User: The target is RNA polymerase subunit sigma from Clostridium.

Target sequence: MLHKIRKQKIGDKEYSFRMVNKTIRKIDEKYGNYGDVILGLMEGKQFYTNTLKLISLSCIEKEWDIEELENTMTAEQYQEITVLAVNIYLDYMGLNEETEEERAEKKEVKKEKN

Starting minibinder sequence: SLSLVEQFDVLAAQAVEDGNPQALMSHVLRYVVLILHSGSPNAREEMKEVARLAEKHFKDYKELQAERKAANQ

Predicted starting complex, target first:
């Protein structure tokens, strides 16, 4: 199941990001171990380097080199990609999807308040 | 004793108050993985709850940052 696409402006252009199974293989091939990237993010070790590794290979439109990516981003965008990385990971894990029951519960609560 | 979800919620709230978005993001990933390997029969629902709380904390962080920026102008 493909999850939603997240938009992020890099430099002057908007790009699309989503993790898929292929993203994990690309990280293994280019950086040696997907698990180490995720572990680094969890522990705050080399946090921005691991964020760049994940983000660079999650772009739908192109595969970025890390150096190209960081040189293209503004300082504000560099901060924004940490939230992006977590969100595309949570999407990939299926943790941001609402069930029909959850959706129905939200509608019921919303109707009651109105 | 606090559940893993409750521990995450406390730590995430502290990260927001401290203005530390790196810690907030690390807590999200750490607690999802801890719950995944916890052996809980409800692990998936607990991980989904972490994700829902994370969205709340991201919003709280953005709002607090805006308030603090406005207060300094």
């Amino acid at each position: 199941m493909l999850h939603k696409i997240r938009k992020q402006k890099i430099g002057d252009k908007e790009y699309s990001f989503r993790m898929v199974n292929k993203t994990i293989r690309k990280i293994d091939e280019k950086y040696g171990n997907y698990g180490d990237v995720i572990l680094g993010l969890m522990e705050g070790k080399q946090f921005y380097t691991n964020t760049l590794k994940l983000i660079s290979l999650s772009c739908i439109e192109k595969e970025w080199d890390i150096e190209e990516l960081e040189n293209t981003m503004t300082a504000e965008q560099y901060q924004e990609i940490t939230v992006l990385a977590v969100n595309i990971y949570l999407d990939y894990m299926g943790l941001n999807e609402e069930t029909e029951e959850e959706r129905a519960e939200k509608k019921e609560v919303k109707k009651e308040k109105n | 004793s606090l559940s893993l979800v409750e521990q995450f919620d406390v730590l995430a709230a502290q990260a927001v108050e401290d203005g530390n978005p790196q810690a907030l993001m690390s807590h999200v990933l750490r607690y999802v993985v801890l719950i995944l390997h916890s052996g809980s029969p409800n692990a998936r629902e607990e991980m989904k709850e972490v994700a829902r709380l994370a969205e709340k904390h991201f919003k709280d962080y953005k709002e607090l940052q805006a308030e603090r920026k406005a207060a300094n102008q």

Every structure and effect discussed here is a computed prediction, not a measurement.

The first change is Val32Met, on the binder's helix 2, where valine rests against target Leu95. Is this variant predicted to gain or lose affinity compared with the starting design?

Expert: It is predicted to lose a great deal of affinity, so the starting design remains the running best. No reliable bound arrangement emerges, which leaves the methionine's contacts unknown. One possibility is that its longer side chain does not fit where the compact valine sits.

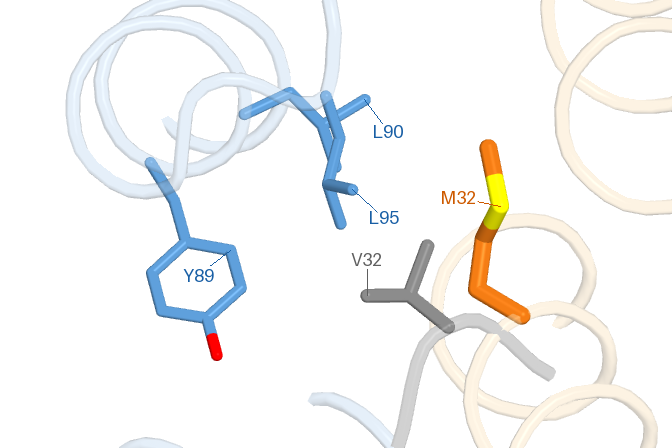
Val32Met is shown near target Tyr89, Leu90 and Leu95, with the old side chain gray, the new one orange and target residues blue. Here and below, any dashes link polar atoms that lie close in one sampled model; the discussion ignores those that don't recur across predictions.

User: Next door, binder Val33 touches target Met42. Is the Val33Ile variant expected to be a stronger binder than the running best?

Expert: No, it is predicted to be about equivalent, and the change is not kept. Isoleucine still touches target Met42, and binder Arg30 gains a hydrogen bond to that residue's backbone. Neither this bond nor the extra carbon appears to bring a net benefit.

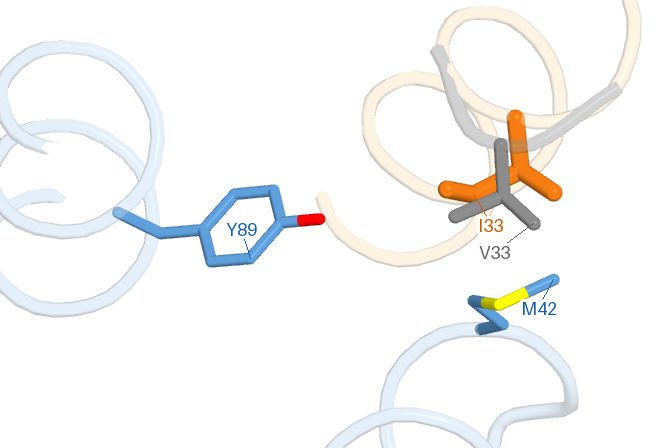
Val33Ile is shown with target Met42 and Tyr89.

User: Pro21, on the binder's helix 2, has no consistent contact with the target. Which is modelled to bind more tightly, the Pro21Leu variant or the running best?

Expert: The Pro21Leu variant, by a wide predicted margin, and it becomes the running best. Leucine reaches target Val83, probably extending the buried nonpolar surface. Replacing proline also restores a backbone NH and may alter the local helix, although the contacts cannot separate these effects.

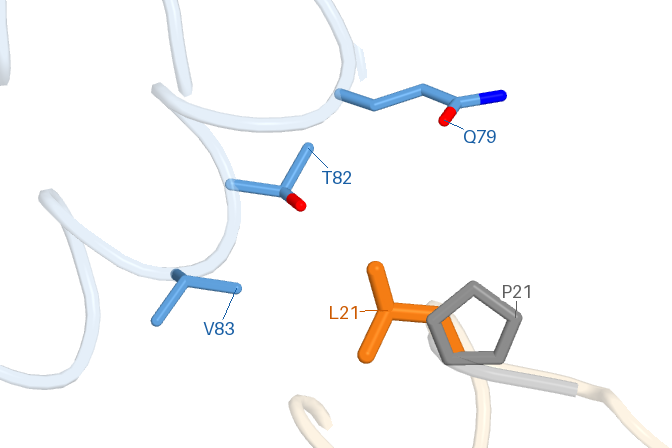
Pro21Leu is shown with target Gln79, Thr82 and Val83.

User: On the binder's helix 3, Ala51 now lies against target Leu90 and Leu95. Would you label Ala51Leu a gain, a loss or neutral for binding?

Expert: A large predicted loss, so alanine stays. The leucine only grazes target Leu90, Leu95 and Asn96. Meanwhile, binder Ser26 loses contact with target Met42, and binder Val28 with target Val86 and Leu90. This suggests that the added bulk props the two surfaces apart.

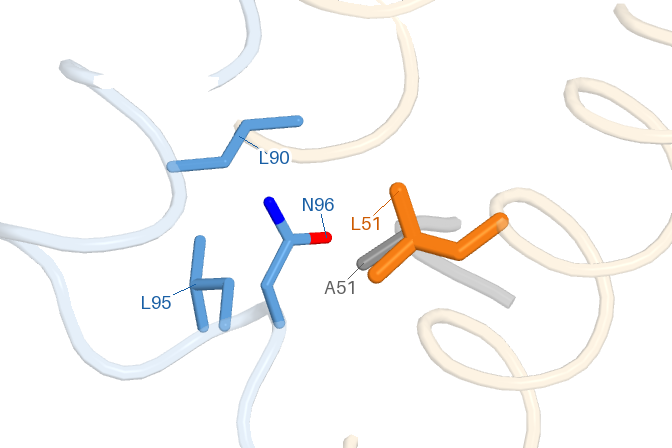
Ala51Leu is shown with target Leu90, Leu95 and Asn96.

User: Binder Ser26, on helix 2, hydrogen-bonds to the backbone of target Leu41 and touches target Met42. Does Ser26Arg favor or disfavor binding?

Expert: It strongly disfavors binding in the prediction, and serine is retained. Arginine lies along target Met42, Glu43 and Gly44, but the backbone hydrogen bond is gone. A short hydroxyl-bearing side chain probably suits this close approach to the target's main chain better than a long, charged one.

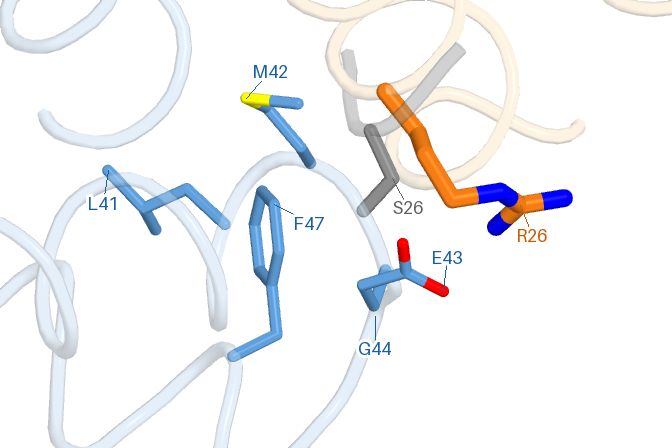
Ser26Arg is shown with target Leu41, Met42, Glu43, Gly44 and Phe47.

User: Binder Leu21 sits against target Val83. Does the Leu21Tyr variant gain or lose affinity compared with the running best?

Expert: Its predicted affinity falls sharply, so leucine is carried forward. Tyrosine touches target Gln79 as well as Val83, so the contacts alone do not explain the drop. Its rigid ring and polar hydroxyl may match this surface less well than a branched aliphatic chain.

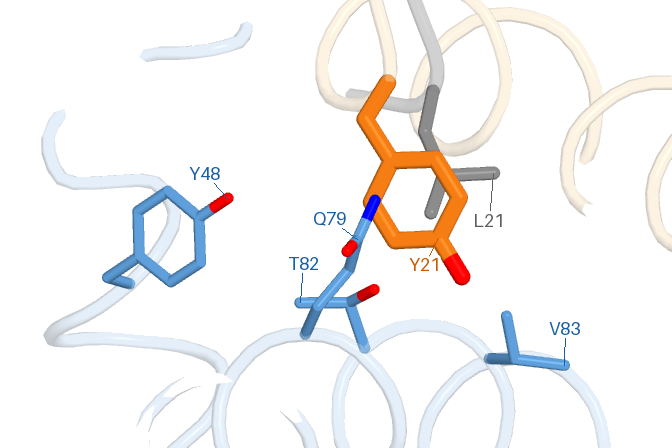
Leu21Tyr is shown with target Tyr48, Gln79, Thr82 and Val83.

User: Farther along the binder's helix 2, Leu36 only brushes target Met93. Is the Leu36Met variant a stronger binder than the running best?

Expert: Yes, it is predicted to be stronger, and it becomes the running best, with Leu21 retained. The new side chain settles against target Met93. Methionine is unbranched, flexible and longer in reach than leucine, which likely lets it turn a marginal contact into useful nonpolar packing.

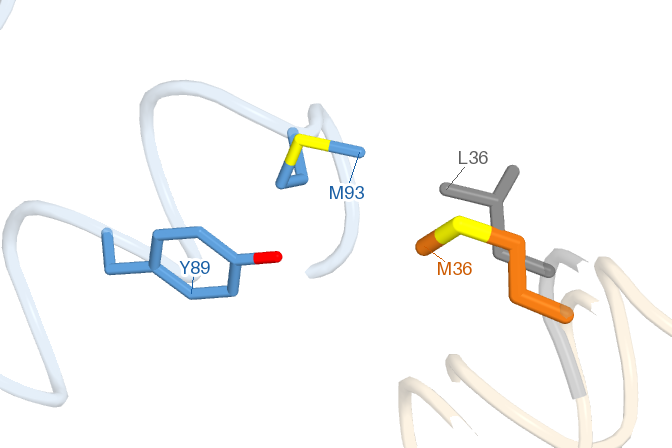
Leu36Met is shown with target Tyr89 and Met93.

User: Lys48, on the binder's helix 3, leans on target Leu95. Compare the Lys48Tyr variant with the running best: which binds more tightly?

Expert: The running best is predicted to bind far more tightly, so lysine stays. Tyrosine hydrogen-bonds to the backbone of target Gly94 and Glu97, and touches target Leu95, Glu97 and Glu98. These added contacts do not account for the loss. Removing a positive charge beside an acidic stretch of the target may contribute.

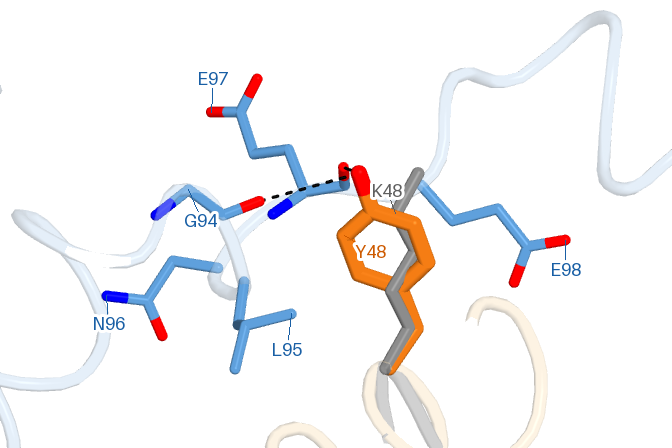
Lys48Tyr is shown with target Gly94, Leu95, Asn96, Glu97 and Glu98, with the old binder laid onto the new pose.

User: Binder Val33 still contacts target Met42. Is Val33Asp a gain, a loss or neutral for binding?

Expert: A predicted gain, and Asp33 joins Leu21 and Met36 in the running best. Aspartate touches target Met42 just as valine does, so no new partner explains the improvement. The position may be partly exposed, allowing a short side chain to meet the target while its charge stays in water.

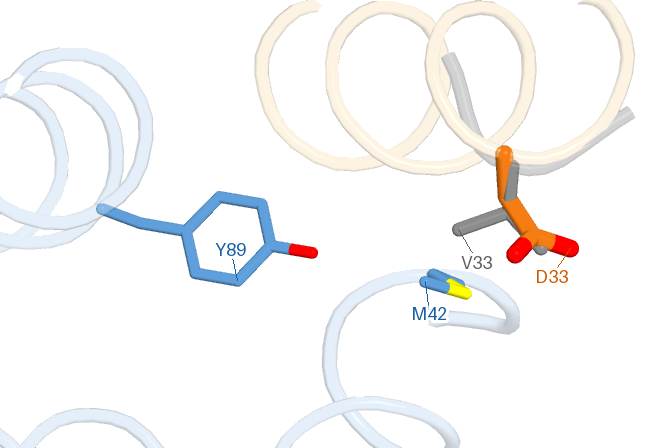
Val33Asp is shown with target Met42 and Tyr89.

User: Glu55, on the binder's helix 3, makes no lasting contact with the target. Does Glu55Asp favor or disfavor binding?

Expert: It is predicted to do neither, and glutamate stays. Aspartate also finds no regular partner on the target. Shortening a side chain that is not engaged, while preserving its charge, probably leaves the interface much as it is.

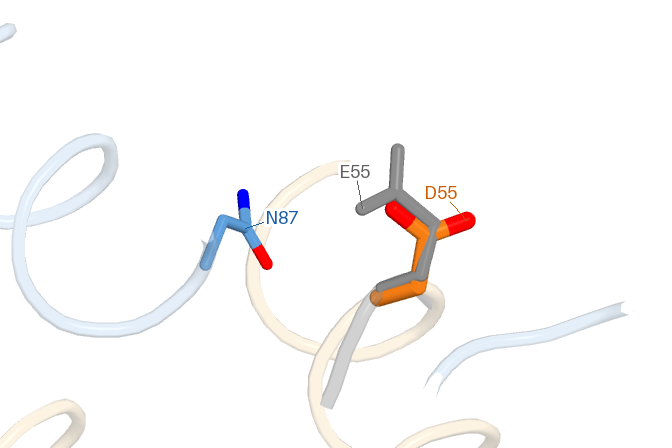
Glu55Asp is shown with target Asn87.

User: Binder Gln22, on helix 2, hydrogen-bonds to the backbone of target Gly44 and rests on target Phe47. Does the Gln22Glu variant gain or lose affinity?

Expert: Neither; predicted affinity is roughly conserved, and the running best keeps glutamine. Glutamate holds the contact with target Phe47 but, lacking the amide donor, gives up the backbone bond and accepts one from target Tyr78. The new bond plausibly offsets the old.

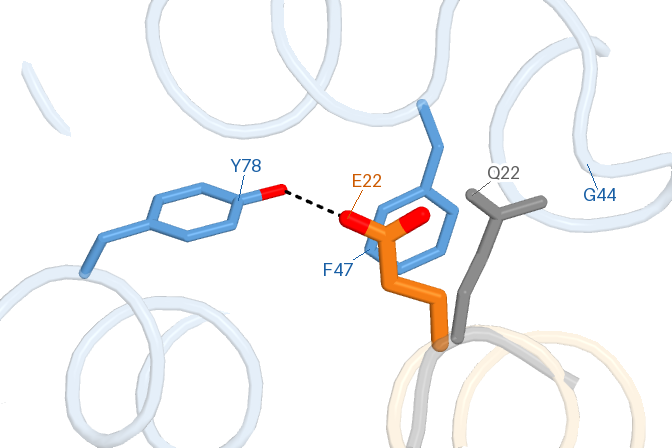
Gln22Glu is shown with target Gly44, Phe47 and Tyr78.

User: Binder Asp33 lies against target Met42. Is the Asp33Leu variant a stronger binder than the running best?

Expert: No, it is modelled as much weaker, so aspartate remains. Leucine still meets target Met42, but binder Met36 loses its packing against target Met93. Since isoleucine is no improvement over valine here either, extra nonpolar bulk seems to offer nothing, and leucine's shape may disturb the contact one helical turn away.

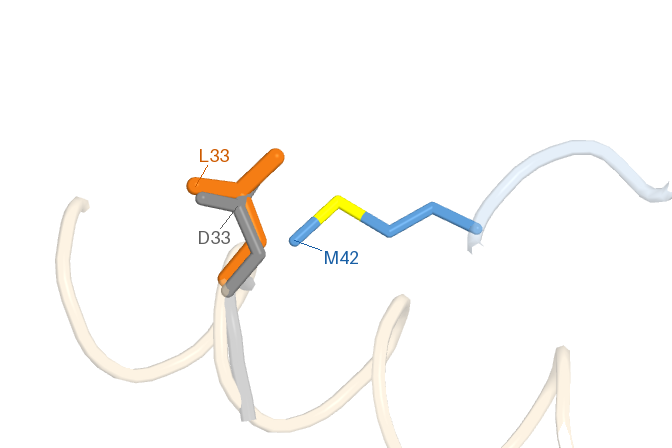
Asp33Leu is shown with target Met42.

User: Val32Ala shortens the binder valine that touches target Leu95. Which binds more tightly, this variant or the running best?

Expert: The running best does, by a large computed margin, and valine is kept. Alanine makes only glancing contact with target Leu90 and Leu95. Binder Met36 picks up target Leu95, but binder Leu21, Val28 and Lys48 lose their contacts with target Val83, Leu90 and Leu95, respectively. Valine's methyl groups likely fill a space that helps seat the wider interface.

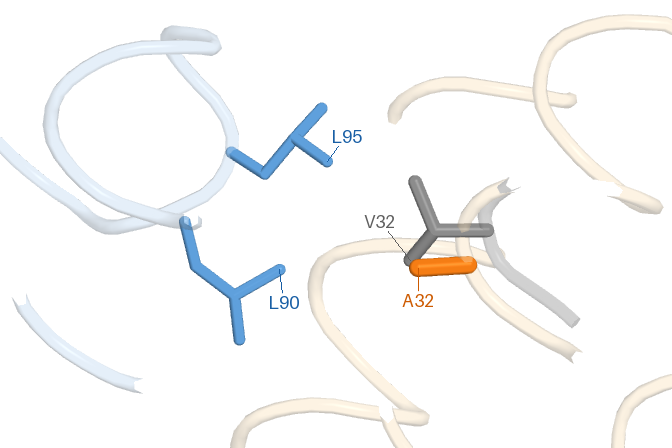
Val32Ala is shown with target Leu90 and Leu95.

User: Leu29, on the binder's helix 2, nestles among target Leu41, Met42, Val86 and Tyr89. How would you label Leu29Val for binding: gain, loss or neutral?

Expert: A predicted loss, so leucine stays. Valine keeps target Leu41, Met42 and Tyr89 but no longer reaches Val86. Binder Arg30 gains contact with target Met42, while binder Leu21 loses one it has with target Gln79 in the running best. Leucine's extra length seems to help it span this nonpolar site.

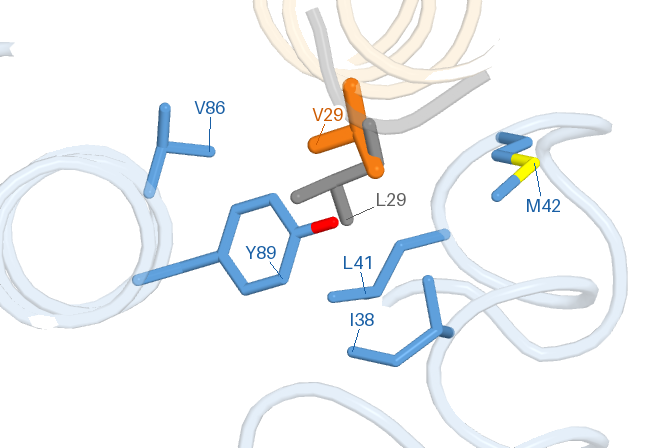
Leu29Val is shown with target Ile38, Leu41, Met42, Val86 and Tyr89.

User: Arg44, on the binder's helix 3, hydrogen-bonds to the backbone of Gly94 in a target loop. Does Arg44Lys favor or disfavor binding?

Expert: Neither, according to the prediction, and arginine is retained. Lysine bonds to the backbone of target Met93 instead and touches target Leu95. Both side chains are long, positively charged donors, so either can apparently find a backbone carbonyl here.

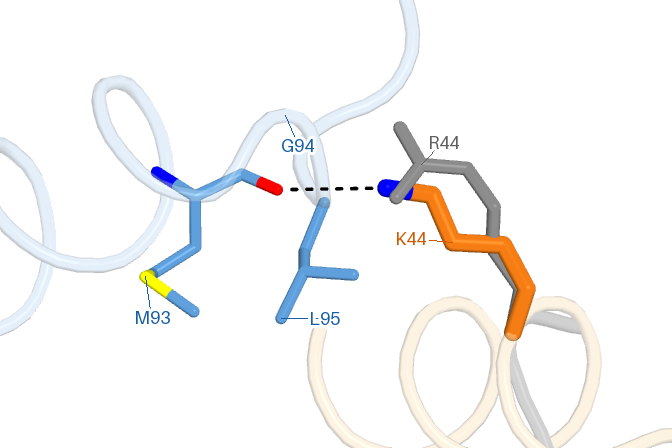
Arg44Lys is shown with target Met93, Gly94 and Leu95.

User: Its neighbor, binder Glu45, has no stable partner on the target. Does the Glu45Lys variant gain or lose affinity compared with the running best?

Expert: Neither; the computed affinity is about the same, and the change is not carried forward. Lysine likewise forms no persistent contact, although binder Phe58 gains one with target Val86. The tolerance of a charge reversal suggests that this position contributes little to the interface.

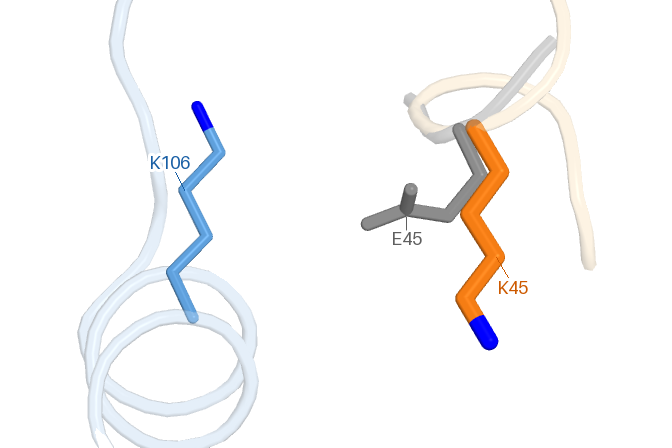
Glu45Lys is shown with target Lys106.

User: Binder Val32 still rests on target Leu95. With Leu21, Asp33 and Met36 now in the binder, is the Val32Met variant stronger than the running best?

Expert: No, its predicted binding is far weaker, and valine stays. Methionine contacts target Leu90 and Leu95, but binder Val28 loses target Leu90, and binder Lys48 and Ala51 both lose target Leu95. The longer side chain appears to make its own contacts by crowding out those of its neighbors.

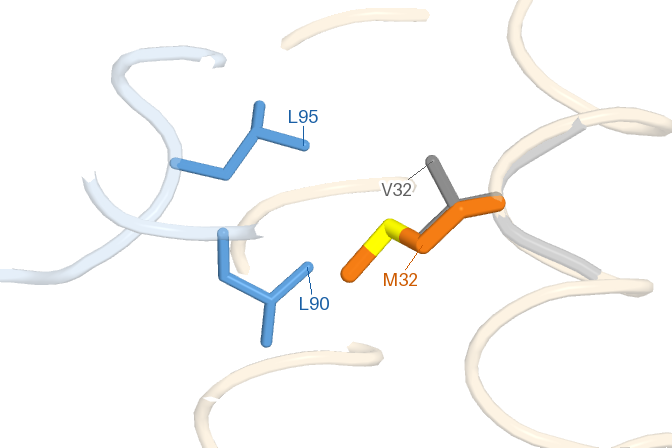
Val32Met is shown with target Leu90 and Leu95.

User: Which design is best overall, and what does this target want from a binder?

Expert: The best of the series combines Pro21Leu, Val33Asp and Leu36Met. It is predicted to bind far better than the starting design, and its interface is modelled with confidence.

Final sequence: SLSLVEQFDVLAAQAVEDGNLQALMSHVLRYVDLIMHSGSPNAREEMKEVARLAEKHFKDYKELQAERKAANQ

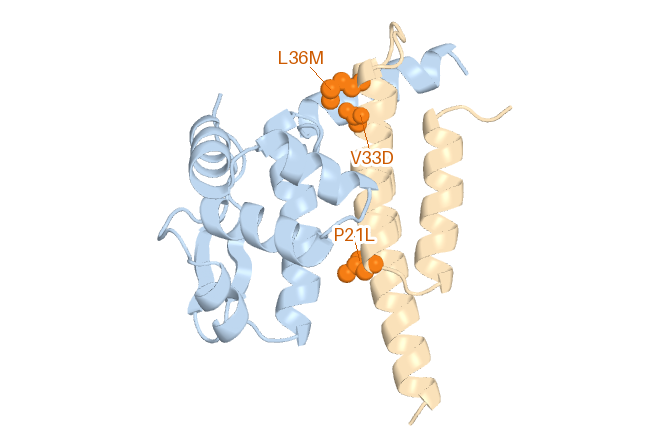
The whole final complex is shown with the target pale blue, the binder pale orange and the side chains that differ from the start as orange spheres.

The predictions favor a largely nonpolar face on the binder's helix 2. Binder Leu21 meets target Gln79 and Val83, binder Leu29 spans target Leu41, Met42, Val86 and Tyr89, and binder Met36 reaches target Met93. Binder Met25 and Val28, with Phe58 from helix 3, add to this packing, though no variant tests them. In the target's loop, Leu95 is surrounded by binder Val32, Met47, Lys48 and Ala51. Size appears to matter here, with valine preferred at 32 and the small alanine at 51.

Among the binder's polar positions, the predictions favor serine at 26 for its backbone hydrogen bond, aspartate at 33 and lysine at 48. Glutamine or glutamate serves at 22, and arginine or lysine at 44, while positions 45 and 55 tolerate the changes tried.

They argue against added bulk at binder positions 26, 32 and 51, shorter side chains at 29 and 32, tyrosine at 21 or 48, and leucine at 33. Overall, they favor side chains that fill the available space without displacing the contacts around them.